# A nanobody against a winged helix-turn-helix protein

The target is a winged helix-turn-helix domain-containing protein from Pseudomonadota.

Target sequence: MVNTSRDHPNSGAAQRQRLLHRLRKGPATTIELRRDLDILMPAARVHELRHKHGEPIELVWTEAYTDAGRKHRVGLYLLHSGNGAGS

Starting nanobody, numbered sequentially rather than by an antibody scheme: QVKLQQSGGGLVQPGGSLRLSCAASESIASAIGMGWYRQAPGNQRELVATIILKDRINYADSVKGRFTISRDNAKNTVYLQMNNLEPGDTAVYYCNLWFPSPEVGLEGYWGQGTQVTVSS

Computed backbone of the complex, before any changes:
């Protein structure tokens, strides 16, 4: 029997841990969080991380156009370093 | 595929300066995000500086006033000017650039990493 790399717990807490761990390594798109981290609702997990756990996560929205001229919204999540000594 | 080549690191005394460069193999004019991360041994990787959507610049609190991120579209290069360096700035520095994807979304690219050592 061969174990896959995606055989893991998927509770909300497990998703938050994977999300936070991933963002420490660099920015991630909404698509990456869903597809590669098995997180169905990344915005909800980020909301929890920001508001319950104080994590300084930012969502950057931008628009891009395809070659056919269709507008497409793309999102990028970033984790800022430190807890922002900003008071 | 975009390739990112970093340069400009090294050994420097406290109070010194270095400029890191991150040269892209293609135009960076379409990049929507660019930045620098660093990781010291035993520490988590951290975001140092970013340029988002052409002109929104952010810095980690620990480097504000000492570091400056910039870009030169004509040279396809992103820079990190690091002044008044401290031993706590010792780390491997990585550049990261994000471009629109042909299908949908964004694709990110990383440089190979550049060691910066600040030793007394």
């Amino acid at each position: 029997m061969v174990n896959t790399s995606r055989d893991h717990p998927n509770s909300g807490a497990a998703q938050r841990q994977r999300l936070l761990h991933r963002l420490r390594k660099g920015p991630a798109t909404t698509i990456e969080l869903r597809r590669d981290l098995d997180i169905l609702m990344p915005a909800a997990r980020v909301h929890e991380l920001r508001h319950k756990h104080g994590e300084p996560i930012e969502l950057v929205w931008t628009e891009a156009y395809t070659d056919a001229g269709r507008k497409h919204r793309v999102g990028l999540y970033l984790l800022h370093s430190g807890n922002g000594a900003g008071s | 595929q975009v390739k990112l080549q970093q340069s400009g690191g090294g050994l420097v005394q406290p109070g010194g300066s270095l400029r890191l460069s991150c040269a892209a193999s293609e135009s960076i004019a379409s990049a929507i995000g660019m930045g620098w991360y660093r990781q010291a041994p035993g520490n988590q990787r951290e975001l140092v500086a970013t340029i988002i959507l052409k002109d929104r610049i952010n810095y980690a609190d620990s480097v504000k006033g000492r570091f400056t991120i910039s870009r030169d579209n004509a040279k396809n290069t992103v820079y990190l000017q690091m002044n008044n360096l401290e031993p706590g700035d010792t780390a491997v520095y990585y550049c990261n650039l994000w471009f629109p994807s042909p299908e949908v979304g964004l694709e990110g690219y990383w440089g190979q990493g550049t060691q910066v050592t600040v030793s007394s």

Every structure and every effect on binding described here comes from computation, not from experiment.

## CDR2 and CDR3 along the target's strands and loops

Q: Where does the candidate with N58->Y in CDR2 land relative to the template, the best design so far, which at this point is the starting nanobody?

A: On par in predicted binding, so the template stays. Binder N58 rests against target H80. Tyrosine keeps that contact and adds a hydrogen bond to the backbone of target S81, but the extra bond brings no clear benefit.

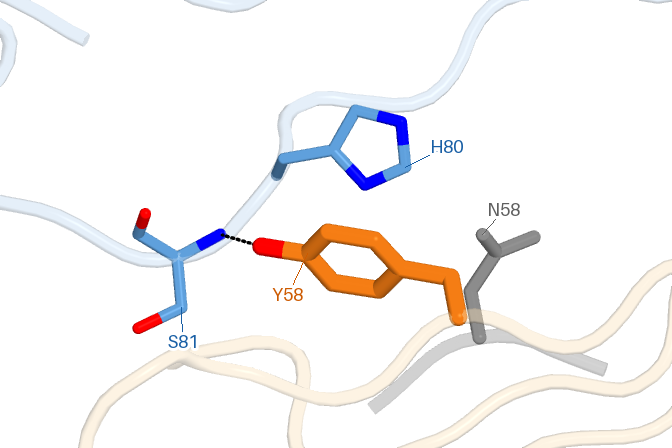
Binder N58->Y beside target H80 and S81, with the old side chain gray, the new one orange and target residues blue. Each close-up shows one of several predicted models, with close polar atoms joined by dashes; only those that persist from model to model count as bonds in the text.

Q: Does N58->Q/P100->F/G105->M weaken the interaction between binder and target?

A: No, the modelled interaction is essentially unaffected, and the template is kept. Binder Q58 hydrogen-bonds to target H80 and the S81 backbone. In CDR3, where the old residues make little contact, F100 covers target T29, T62, A64 and V74, and M105 meets target I31. However, the nanobody shifts. It gains further contacts, but its I32 leaves target T62 and its Y37 leaves target G26 and P27, so gains and losses may cancel.

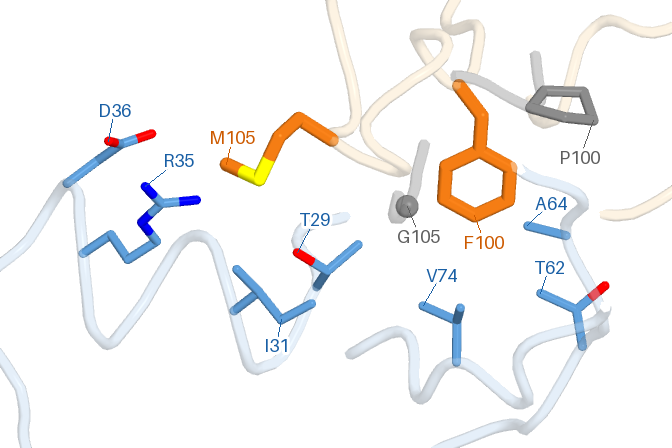
Binder P100->F/G105->M with target T29, I31, T62, A64 and V74.

Q: Could I52->L/N96->V boost the binder's affinity for the target?

A: No, it is predicted to reduce binding and is dropped. In the template, binder I52 lies against target V60, while binder N96 only grazes target P27. The candidate has no reliable bound arrangement, so contacts cannot show which substitution is responsible.

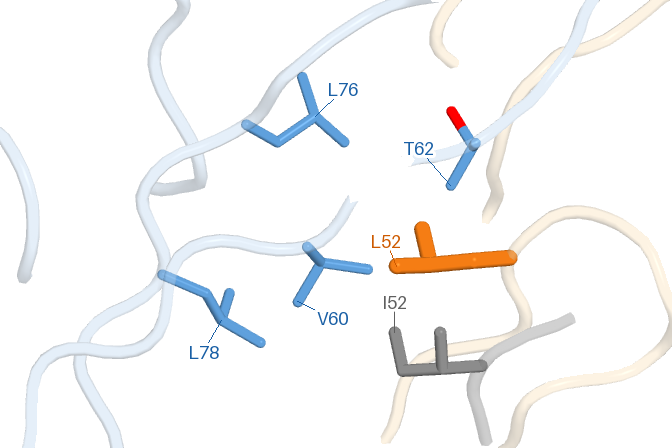
Binder I52->L with target V60, T62, L76 and L78.

Q: Suppose L53->W/L106->R is introduced into the binder. What happens to its binding?

A: It is expected to weaken, so both leucines stay. Binder L53 touches target V60, and binder L106 sits on target T29, V74 and L76. A bulky ring or a charge may suit these largely nonpolar spots poorly, but the candidate's placement is too uncertain to confirm either idea.

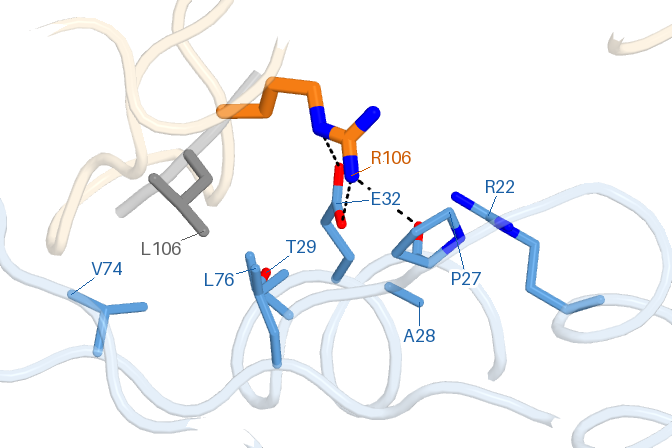
Binder L106->R with target residues including T29, E32, V74 and L76.

## CDR1, CDR3 and the surface around target P27 and L76

Q: Where does the G33->M candidate land relative to the template?

A: Far above it in predicted binding, and it becomes the template. Glycine at this CDR1 position has no side chain and makes no lasting contact. Methionine reaches target P27, L76 and L78. As the only substitution, it earns the credit, probably because its flexible, nonpolar chain buries a hydrophobic patch that glycine leaves unfilled.

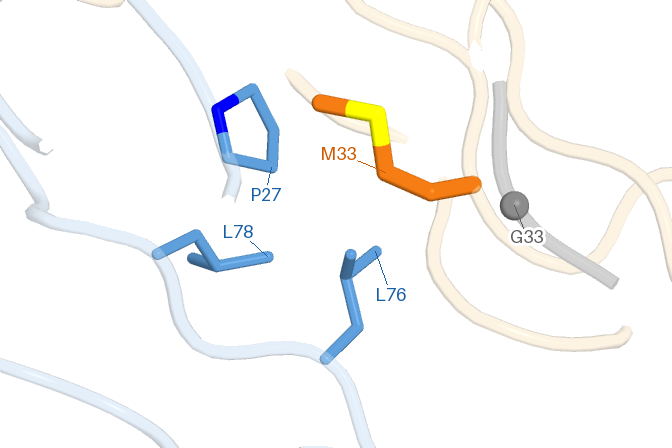
Binder G33->M with target P27, L76 and L78.

Q: Does I52->L/W98->E weaken the interaction with the target?

A: Yes, the predicted interaction is much weaker, and the pair is discarded. In the template, binder W98 spreads over target P27, T29 and L76, and binder I52 meets target V60. No dependable pose emerges for the candidate. Trading a broad ring for a carboxylate on a nonpolar surface is plausibly costly, but I52->L has now appeared in two losing candidates and may share the blame.

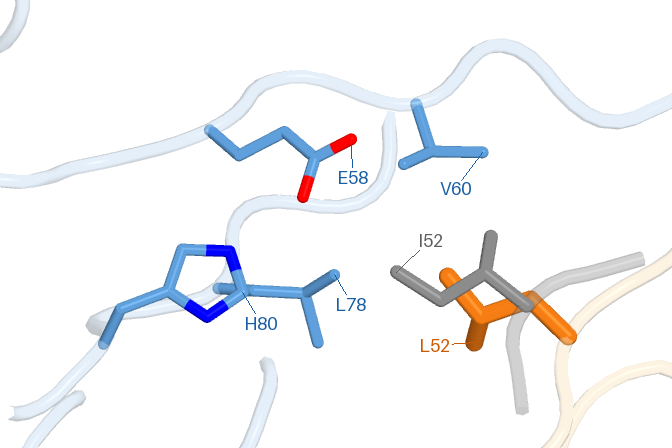
Binder I52->L with target E58, V60, L78 and H80.

Q: Could N58->S/L106->D strengthen the binder's hold on the target?

A: No, computed binding stays level and the template stands. Binder S58 only brushes target H80. Binder D106 gives up leucine's contacts with target V74, G75 and L76 and scarcely reaches T29, while binder P102 picks up target Y65. Either that new contact compensates, or L106 matters less than its footprint suggests.

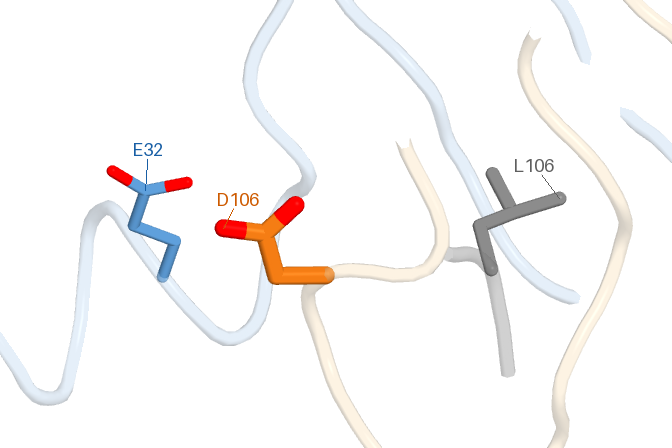
Binder L106->D near target E32, with the old binder laid onto the new pose.

Q: Suppose the binder takes on M33->W/W98->V. How does its binding respond?

A: It is predicted to fall sharply, so M33 and W98 remain. Binder W33 still meets target P27 and L78, and binder V98 keeps only P27, so neither covers target L76. Framework Y37 also loses target P27, and framework R45 its hydrogen bond to the target K25 backbone. New contacts with target T62 and D67 do not make up for this. The patch seems to need a particular shape as well as hydrophobicity.

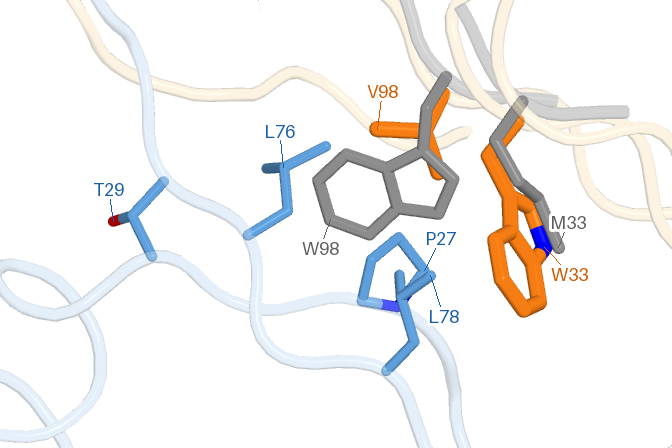
Binder M33->W/W98->V with target P27, T29, L76 and L78.

Q: Where does I32->P/N96->E/V104->A land against the template?

A: Below it in modelled binding, and it is set aside. Binder P32 keeps target T62 but loses isoleucine's contact with target L76. Binder E96 brings a charge against the nonpolar target P27, and binder position 104 skims target I31 either way. The first two substitutions are the likelier causes, though neither is tested alone.

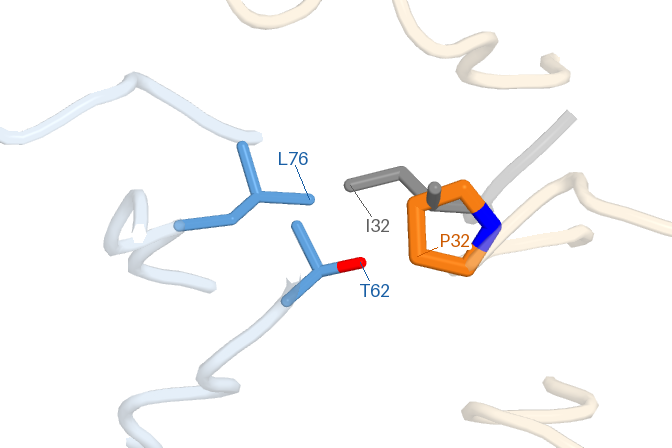
Binder I32->P with target T62 and L76.

## CDR2 and the surface around target E58 and V60

Q: Does I52->Y loosen the interaction between binder and target?

A: No, predicted binding is essentially unchanged, and I52 stays. Tyrosine preserves the contact with target V60, extends to target E58, L78 and H80, and hydrogen-bonds to that glutamate. There is evidently room for a ring here, but the contacts do not explain why the wider reach earns nothing.

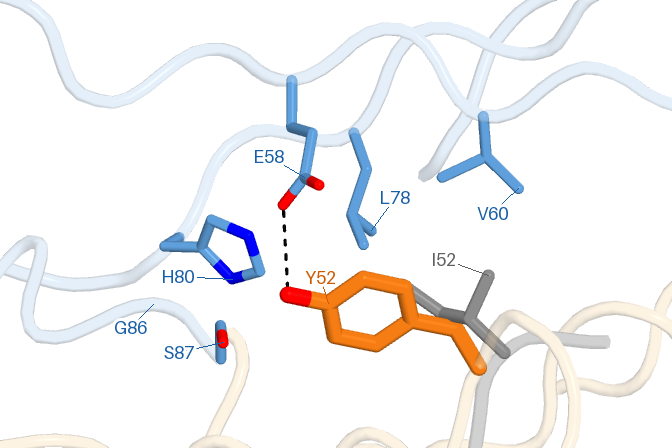
Binder I52->Y with target residues including E58, V60, L78 and H80.

Q: Could I52->V/N58->D/G105->P raise the binder's affinity?

A: No, affinity is expected to stay level, leaving the template as it is. Binder V52 still touches target V60, and binder P105 settles on target I31 and V74. Binder D58 remains against target H80 but puts a negative charge near target E58. That repulsion may offset the added packing, or all three effects may be small.

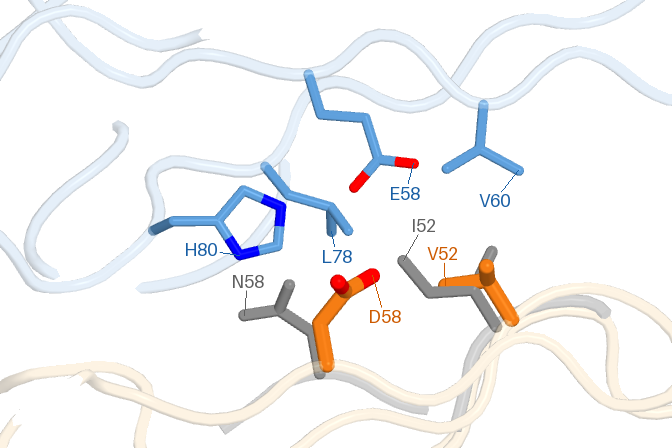
Binder N58->D/I52->V with target E58, V60, L78 and H80.

Q: Suppose M33->L/K54->R/N58->F is introduced. What happens to binding?

A: The prediction is for little change, and nothing is carried forward. Binder L33 reaches the same target P27, L76 and L78 as methionine, suggesting that another aliphatic chain of similar size can serve. Binder position 54 makes no consistent contact as lysine or arginine. Binder F58 stays on target H80, and framework L47 gains target L78.

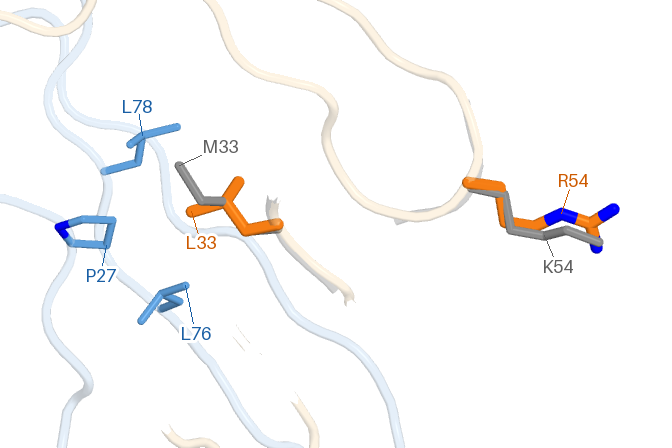
Binder M33->L/K54->R with target P27, L76 and L78.

Q: Where does the I52->Y/L53->W/G105->R candidate stand relative to the template?

A: Below it in predicted binding, so it is not adopted. Binder Y52 again hydrogen-bonds to target E58, but binder W53 lies on target W61 instead of V60, and binder R105 finds no stable partner. Since I52->Y alone is neutral, suspicion falls on the other two, or on crowding between neighboring rings. Both candidates with W53 so far fare worse.

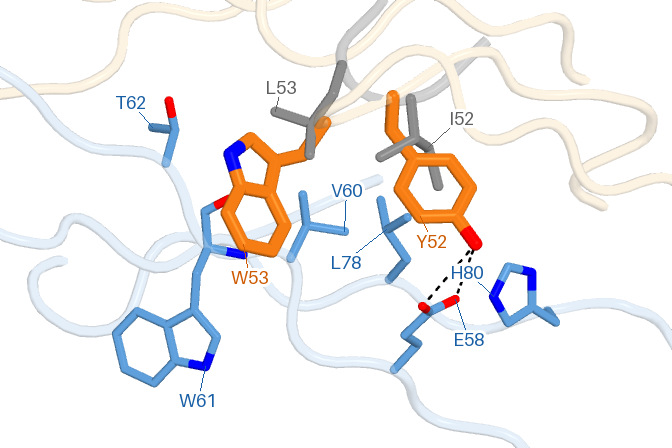
Binder I52->Y/L53->W with target E58, V60, W61, T62, L78 and H80.

Q: Does L53->V/R56->M weaken the interaction?

A: No, the computed interaction is about the same, and the template is retained. Binder V53 hardly reaches target V60, binder M56 forfeits arginine's salt bridge to target E58, and binder L47 loses its backbone hydrogen bond to target S81. The salt bridge appears dispensable, perhaps because water competes well for both charges.

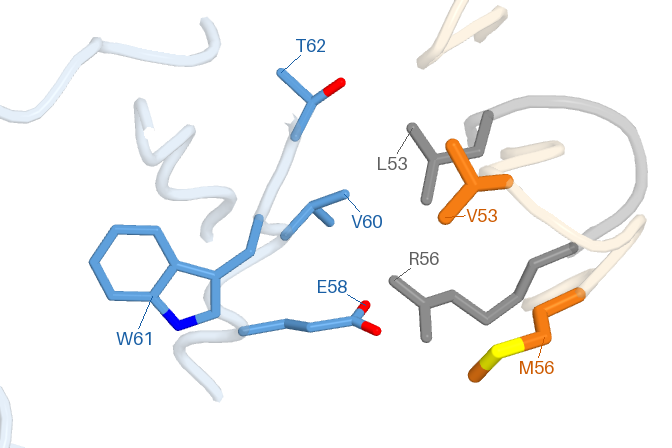
Binder L53->V/R56->M with target E58, V60, W61 and T62.

Q: Could I52->N boost affinity for the target?

A: No, it lowers predicted affinity, and isoleucine stays. Asparagine is similar in size but polar, and it fails to hold target V60. The losses spread: binder L53 leaves V60 too, binder M33 leaves target P27, and binder R45 loses its bond to the target K25 backbone. With valine and tyrosine both tolerated, position 52 seems to need a nonpolar surface that fits against V60.

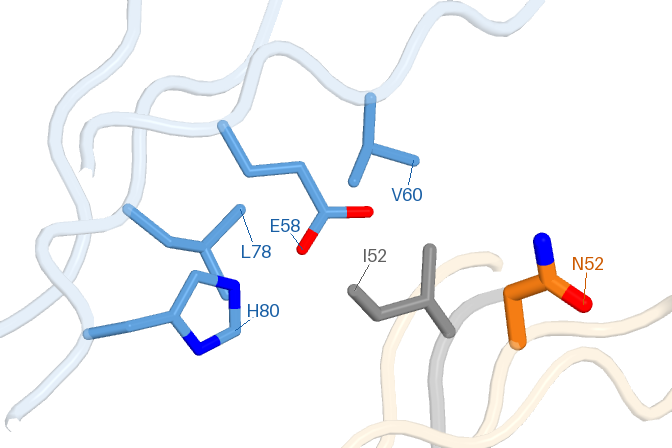
Binder I52->N with target E58, V60, L78 and H80.

## The CDRs along the target's strands, from V60 to V74

Q: Suppose L53->F/G105->L goes into the binder. What becomes of its binding?

A: It is predicted to improve, and this candidate becomes the template. Binder F53 keeps target V60 and adds T62. Where glycine only grazes target V74, binder L105 nestles against A64, H72 and V74. At target S81, a contact from binder A60 replaces the backbone bond from binder L47. Added nonpolar burial probably explains the gain, though the two substitutions are not separated.

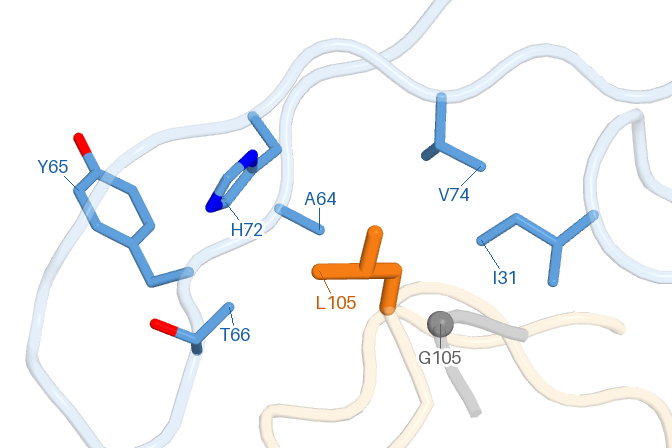
Binder G105->L with target residues including A64, H72 and V74.

Q: Where does T50->P/F53->L/V104->P land relative to the template?

A: Above it in modelled binding, and all three substitutions are carried forward. Binder position 53 returns to leucine, keeping target V60 and giving up T62, so the ring is not essential. Binder P50 and P104 only brush target H80 and I31, respectively. Binder N58 gains a hydrogen bond to target H80, while binder M33 loses target L76. These contacts do not readily explain the gain; the prolines may stiffen the backbone in a useful shape.

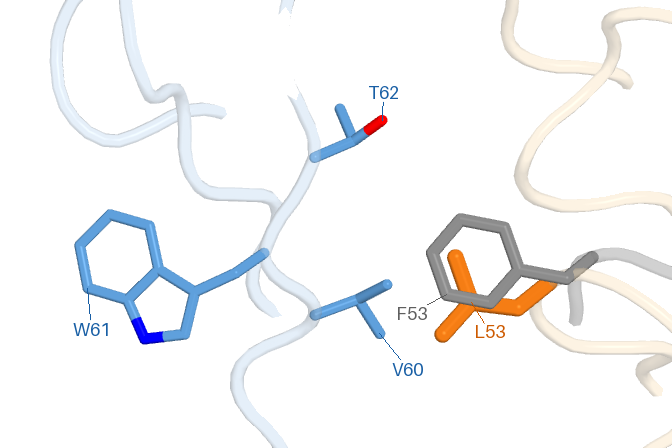
Binder F53->L with target V60, W61 and T62.

Q: Does I32->D/R56->Y/L105->T weaken the interaction between binder and target?

A: Yes, the predicted loss is large, and the template stands. The candidate cannot be placed with confidence. In the template, binder I32 lies on target T62 and L76, binder R56 pairs with target E58, and binder L105 covers target A64, H72 and V74. Because an earlier candidate tolerates losing that salt bridge, the more polar side chains at 32 and 105 are the likelier causes.

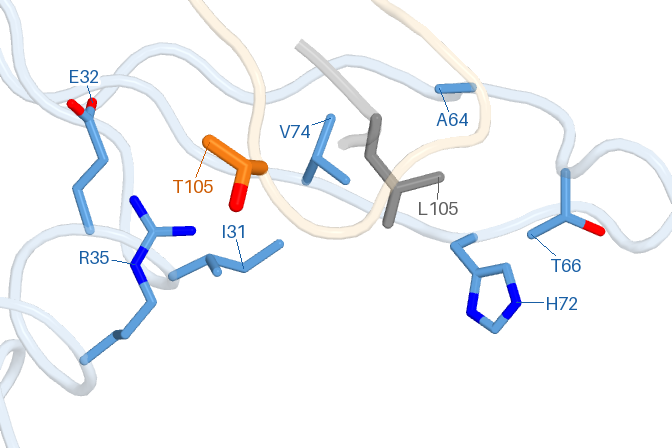
Binder L105->T, laid onto the earlier design's pose, with target residues including A64, H72 and V74.

## The whole interface

The best design carries G33->M/T50->P/V104->P/G105->L. It is predicted to bind far better than the starting nanobody, and its interface is modelled with confidence.

Final sequence: QVKLQQSGGGLVQPGGSLRLSCAASESIASAIMMGWYRQAPGNQRELVAPIILKDRINYADSVKGRFTISRDNAKNTVYLQMNNLEPGDTAVYYCNLWFPSPEPLLEGYWGQGTQVTVSS

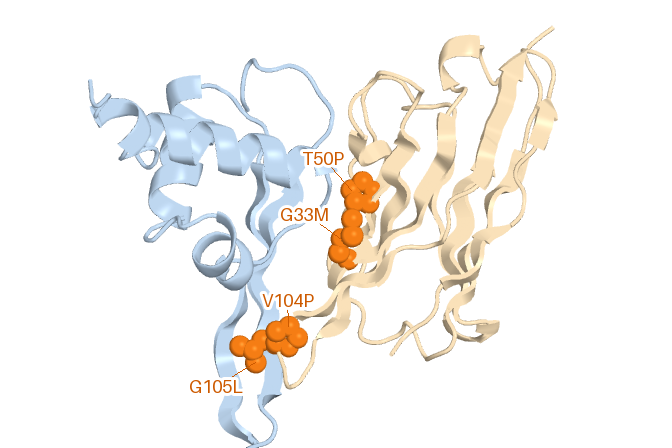
The final complex, with the target pale blue, the binder pale orange and side chains that differ from the start as orange spheres.

The predictions favor a binder that covers the target's hydrophobic P27, L76 and L78 patch with well-fitted nonpolar side chains. The clearest case is binder position 33, where methionine brings a large gain and leucine appears acceptable. Evidence from combined substitutions also supports keeping binder I32 and W98, and placing leucine at 105 against target A64, H72 and V74. Prolines at binder 50 and 104 belong to a favored combination, although their role is uncertain.

Against target V60, binder position 52 accepts isoleucine, valine or tyrosine, and position 53 accepts leucine, valine or phenylalanine. Binder position 58 tolerates varied side chains, and extra hydrogen bonds to target E58, H80 or S81 bring no clear predicted advantage on their own.

The predictions argue against glycine at binder 33 and asparagine at 52. Less directly, they disfavor M33->W/W98->V, glutamate at 98, proline or aspartate at 32, leucine at 52, tryptophan at 53, and arginine or threonine at 105. Overall, they favor a close fit on the target's nonpolar surface over simply adding contacts.